Shaping a minibinder for a DUF3109 family protein

A phenylalanine on a short helix marks this site on a DUF3109 family protein from Thermoprotei, amid other greasy side chains, two histidines and several charges. The binder has 65 residues and meets it with two helices. All structures and binding effects here are computed, and none is measured.

Target sequence: MSACPWYRDGFCTSPVHEVPTQDVVNKLQCLGGREVYSHCRYFREPAQVKEGGYDEFGKPFLMVHGLDRAPEIACEYVKVFKHEQGKYIAGCAVLGRFLGVHEVDTCSRFWRQCPFRRIGLSLGVQP

Starting binder: SSEELLRIYRILSKILQKIFMYFAEKATRKGNMKLLLKLFRIYQSIMTFLDSIFDILLKIEEKSQ

Each variant edits the parent, the best binder so far, which is initially the starting design.

Problem: Do leucine in place of Met21 and methionine in place of Asp55 reduce affinity?

Solution: Yes, predicted affinity falls sharply, and no reliable pose emerges. In the parent, Met21 rests on target Pro115 and Phe116, while Asp55 hydrogen-bonds to the backbone of target Met63. Methionine cannot readily replace that bond, though either edit could be responsible.

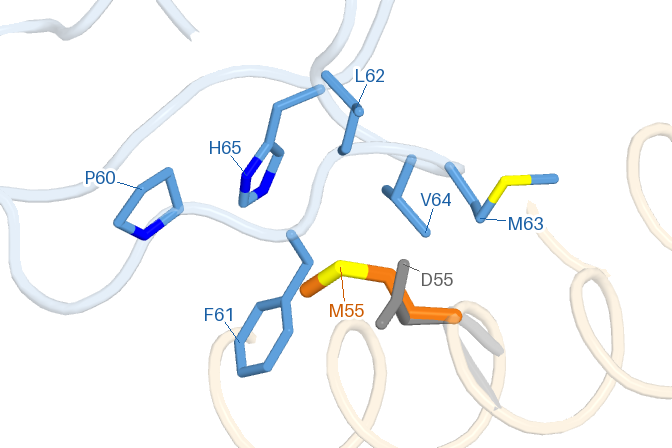
Methionine in place of Asp55, laid onto the parent's pose near target Phe61 and Met63, with the old side chain gray, the new orange and target residues blue. Dashes in these pictures mark polar contacts in a single prediction; the text goes by what most predictions agree on, which may be fewer bonds.

Problem: Do tyrosine in place of Leu36 and phenylalanine in place of Leu58 help or hurt?

Solution: They hurt predicted binding badly, and the binder docks differently. Position 36 moves from grazing target Ile119 and Leu123 to bonding with the Met63 backbone. Position 58 leaves Met63 for target Phe116 and Ile119, so the two rings effectively swap ends of the site.

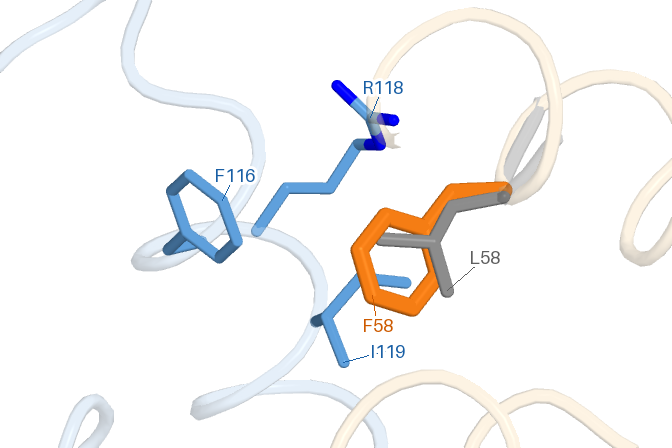
Phenylalanine in place of Leu58 near target Phe116 and Ile119, with the old binder laid onto the new pose.

Problem: How do isoleucine in place of Leu6, leucine in place of Phe54 and tyrosine in place of Asp55 alter recognition?

Solution: Predicted recognition worsens greatly, leaving no dependable pose. Leu6 and Phe54 only brush target Met63 and Val64 in the parent, so replacing the small, hydrogen-bonding Asp55 with a bulky ring is the likeliest cause.

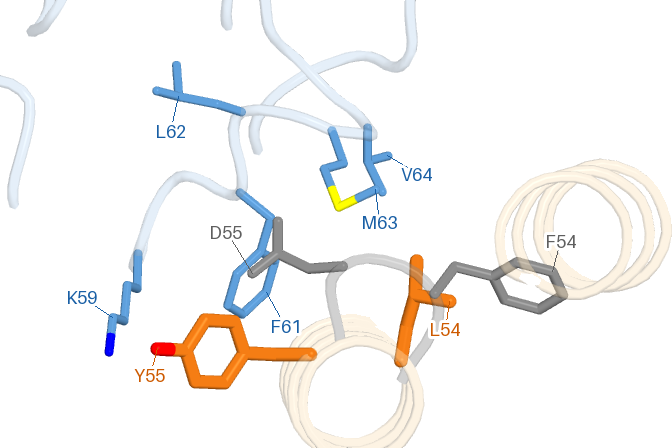
Tyrosine in place of Asp55 and leucine in place of Phe54, near target Phe61, Met63 and Val64.

Problem: Would tyrosine in place of both Phe20 and Phe40 be a gain or a loss?

Solution: A large predicted loss, with a shifted pose. Position 20 stays on target Phe116, but position 40 loses target Val94 and Ile119, keeping only Leu95. This greasy patch may have little to offer a hydroxyl.

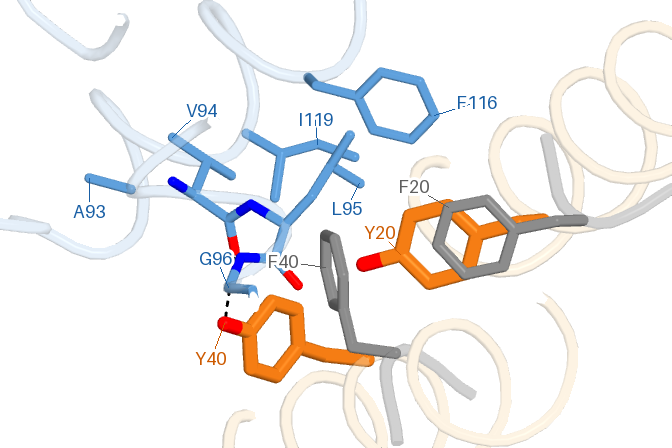
Tyrosine in place of Phe20 and Phe40, near target Val94, Leu95, Phe116 and Ile119.

Problem: Are tryptophan in place of Arg10, alanine in place of Leu58 and leucine in place of Lys59 an upgrade?

Solution: No, a steep predicted downgrade, without a trustworthy pose. The parent's Arg10 lies against target His102, and Leu58 and Lys59 against target Met63. Both patches change at once, so the cause is unclear.

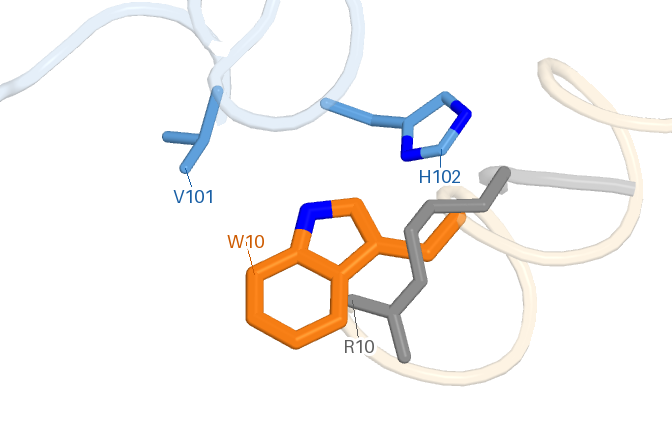
Tryptophan in place of Arg10, near target Val101 and His102.

Problem: Do tryptophan in place of Glu25 and leucine in place of Asp51 reduce affinity?

Solution: Yes, computed affinity drops steeply. Leu51 keeps target Phe61 but loses Val64 and the aspartate's hydrogen bond to His65, while Trp25 only skims the surface. The binder shifts, gaining some packing elsewhere but releasing target His102. Asp51 may help hold the helices in register.

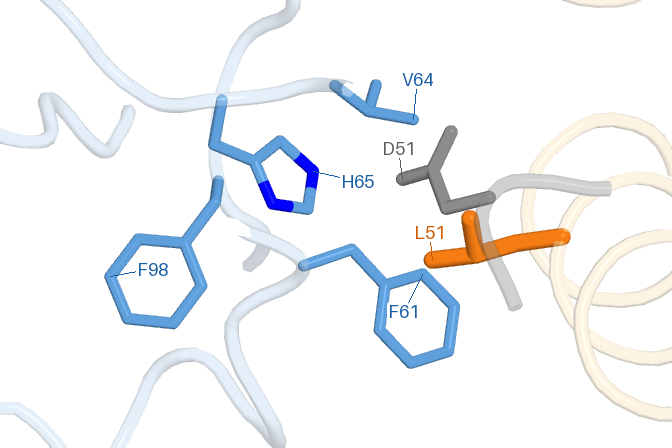
Leucine in place of Asp51, near target Phe61, Val64 and His65.

Problem: Do arginine in place of Glu3, leucine in place of Phe40 and glutamate in place of Asp55 help or hurt?

Solution: They hurt heavily in the prediction, and no convincing pose forms. Glu3 has no lasting target contact to lose. Leucine may underfill the hydrophobic patch under Phe40, and glutamate, despite keeping the charge, may be too long for Asp55's backbone bond.

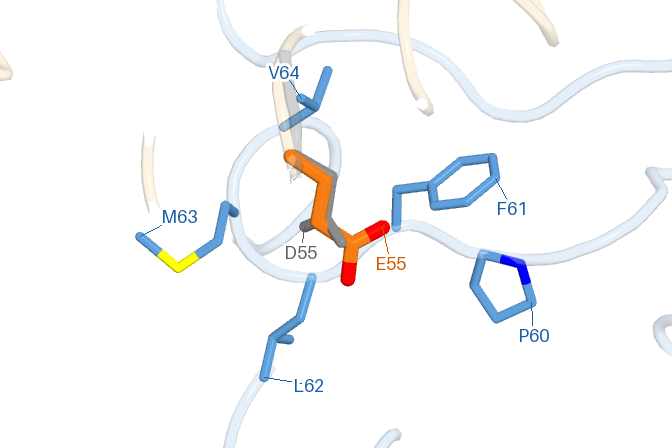
Glutamate in place of Asp55, laid onto the parent's pose near target Phe61 and Met63.

Problem: How do glutamate in place of Arg10 and phenylalanine in place of Leu58 alter recognition?

Solution: Predicted recognition worsens. Position 10 still touches target His102 with its charge reversed, and Phe58 keeps target Met63 while adding Val64. These contacts do not explain the decline.

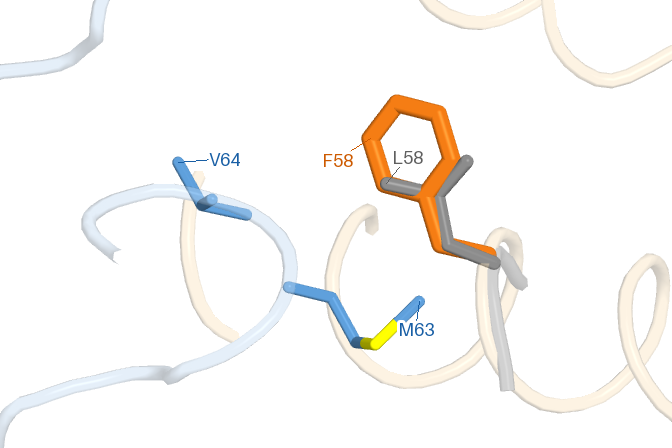
Phenylalanine in place of Leu58, near target Met63 and Val64.

Problem: Would glutamate in place of Tyr9, asparagine in place of Glu25 and glutamate in place of Gln44 be a gain or a loss?

Solution: A major predicted loss, with the pose left uncertain. The parent's Tyr9 spans target Val64 and His102, Gln44 bonds to the backbone of target Leu95, and Glu25 is peripheral. The new acids remove a packing ring and a hydrogen-bond donor, and either could matter.

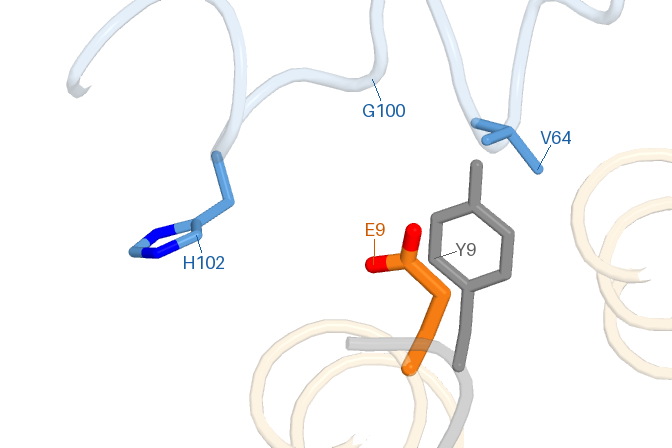
Glutamate in place of Tyr9, near target Val64 and His102.

Problem: Is arginine in place of both Gln17 and Leu37 an upgrade?

Solution: Yes, a predicted upgrade, and this variant becomes the parent. Arg17 keeps the glutamine's packing on target Phe116 and adds a salt bridge to target Glu103, despite the like charge of target Arg97 nearby. Position 37 has no stable contact before or after, which points to Arg17 without proving it.

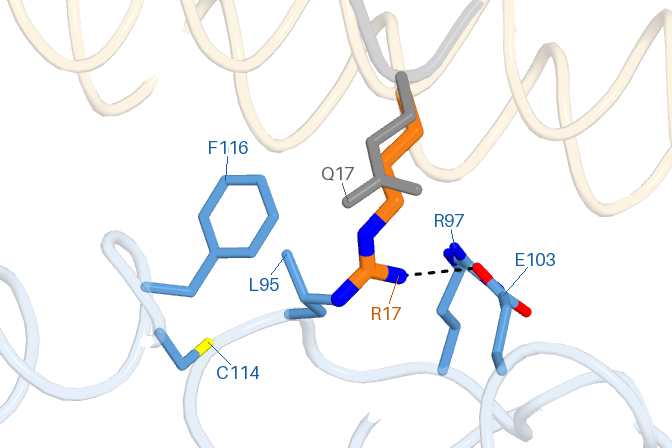
Arginine in place of Gln17, near target Arg97, Glu103 and Phe116.

Problem: Do leucine in place of Thr28, lysine in place of Met33 and arginine in place of Gln44 reduce affinity?

Solution: No, predicted affinity increases, and all three edits join the parent. Leu28 still just grazes target Ile119, and Lys33 keeps the contact with target Leu123. Arg44 exchanges the bond to target Leu95 for bonds to the backbones of Glu56 and Gly96, plausibly thanks to its reach and multiple donors. Binder Phe40 also gains target Phe116, while binder Tyr43 loses packing on Arg97.

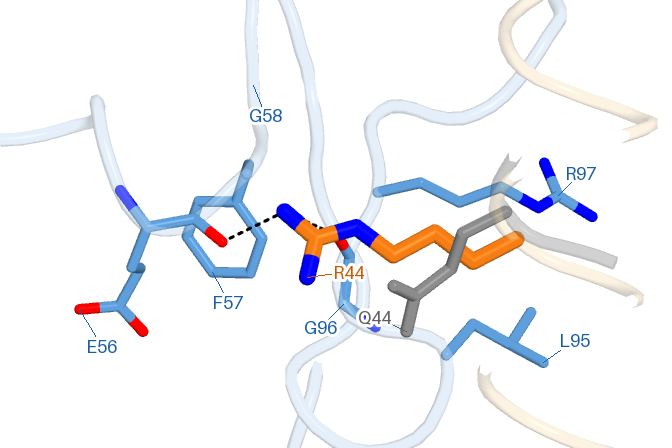
Arginine in place of Gln44, near target Glu56, Leu95 and Gly96.

Problem: Do isoleucine in place of Thr48, alanine in place of Leu58 and phenylalanine in place of Lys59 help or hurt?

Solution: Neither, by prediction, so the parent stays. Position 48 goes from brushing target Phe61 to resting on target Arg97. Ala58 still reaches target Met63, but Phe59 largely lets go of it. Small gains and losses may cancel.

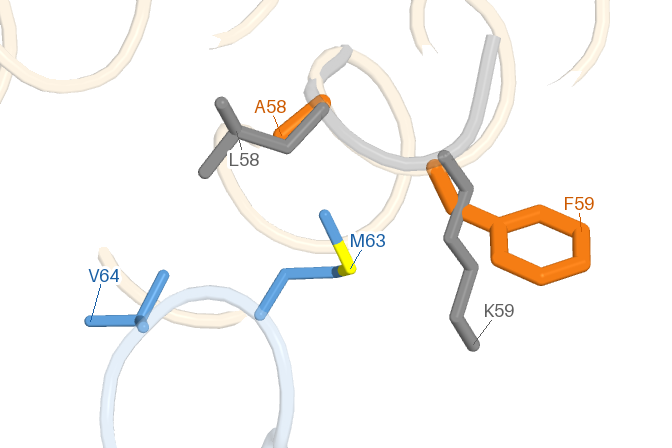
Alanine in place of Leu58 and phenylalanine in place of Lys59, near target Met63 and Val64.

Problem: How do lysine in place of Arg10, tryptophan in place of Phe20 and arginine in place of Lys59 alter recognition?

Solution: Modelled recognition worsens, although each keeps its target partner: His102, Phe116 and Met63 respectively. Target Arg97 loses its hydrogen bond with binder Tyr43 and pairs with binder Asp51. The larger ring at position 20 may disturb its neighbours, but no edit is isolated.

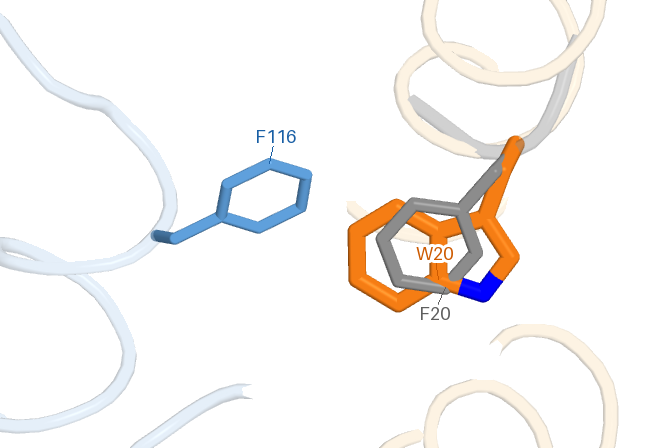
Tryptophan in place of Phe20, near target Phe116.

Problem: Would leucine in place of Ser2 and glutamate in place of Ser52 be a gain or a loss?

Solution: Neither one is predicted, and the edits are not kept. Position 2 remains free of lasting contact, and Glu52 lies against target Phe61 as the serine does, suggesting room for a longer polar side chain.

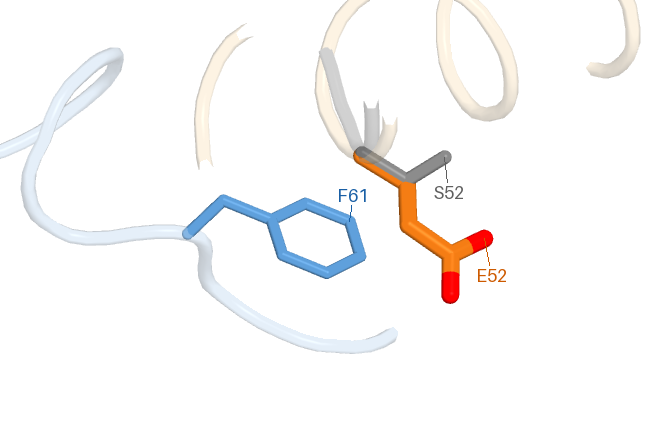
Glutamate in place of Ser52, near target Phe61.

Problem: Are glutamate in place of Arg17, arginine in place of Asp55 and phenylalanine in place of Leu58 an upgrade?

Solution: No, a severe predicted downgrade. Both charge reversals invite repulsion: Glu17 sits near target Glu103, and Arg55 near the target's Lys59, without the bond to the Met63 backbone. Phe58 adds packing on target Phe61, but binder Tyr9 and Ser13 lose target His102.

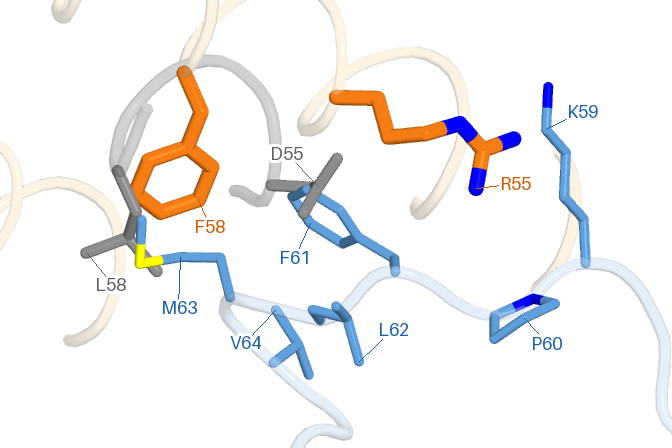
Arginine in place of Asp55 and phenylalanine in place of Leu58, near target Lys59, Phe61 and Met63.

Problem: Do glycine in place of Thr48 and glutamine in place of Asp55 reduce affinity?

Solution: Yes, expected affinity falls a long way. Gln55 keeps target Phe61 but loses Met63, and binder Asp51 loses its bond to target His65. Gly48 gives up a faint touch on Phe61 and may also loosen the helix.

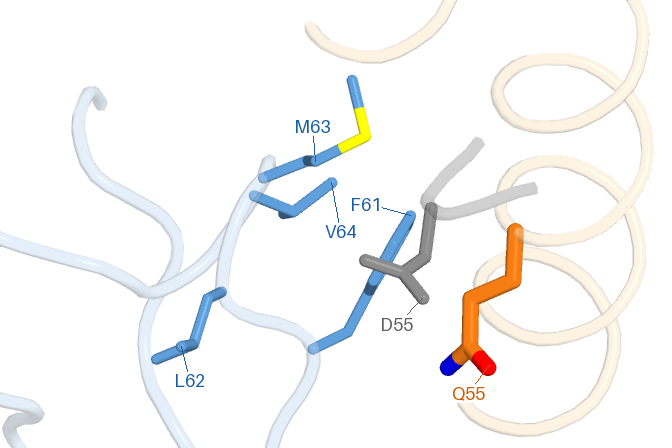
Glutamine in place of Asp55, near target Phe61 and Met63.

The best design carries arginine in place of Gln17, Leu37 and Gln44, leucine in place of Thr28 and lysine in place of Met33. It is predicted to bind far better than the start, with a confidently modelled interface.

Final binder: SSEELLRIYRILSKILRKIFMYFAEKALRKGNKKLLRKLFRIYRSIMTFLDSIFDILLKIEEKSQ

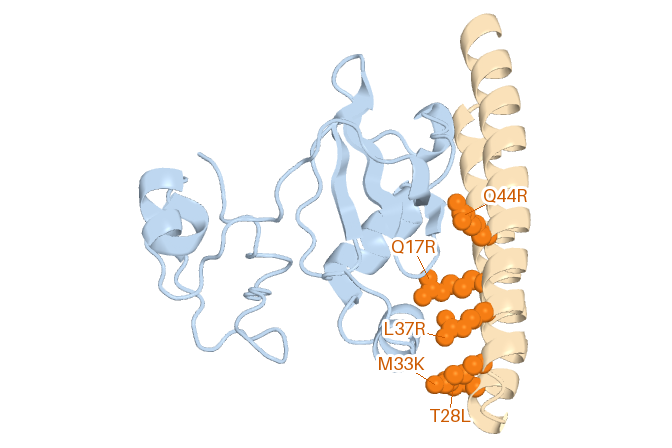
The whole final complex, with the target pale blue, the binder pale orange and side chains that differ from the start as orange spheres.

The predictions favor a hydrophobic centre, with binder Phe20 and Met21 on target Phe116, and Phe40 across target Val94, Leu95, Phe116 and Ile119. Around it, they favor binder Tyr9, Arg10 and Ser13 at target His102, Tyr43 bonded to target Arg97, and a long hydrogen-bond donor, Arg44, reaching the target backbone. Arginine also suits position 17, although its salt bridge is absent from the final model, where it simply lies on Phe116.

They also favor short acids on the second helix: Asp51 for target His65 and Asp55 for the Met63 backbone. Every variant replacing either fares far worse, though always alongside other edits. Positions 2 and 52 look tolerant. The changes to avoid appear to be resizing the rings at 20 and 40, putting phenylalanine at 58, and placing an acid near target Glu103 or a base near target Lys59.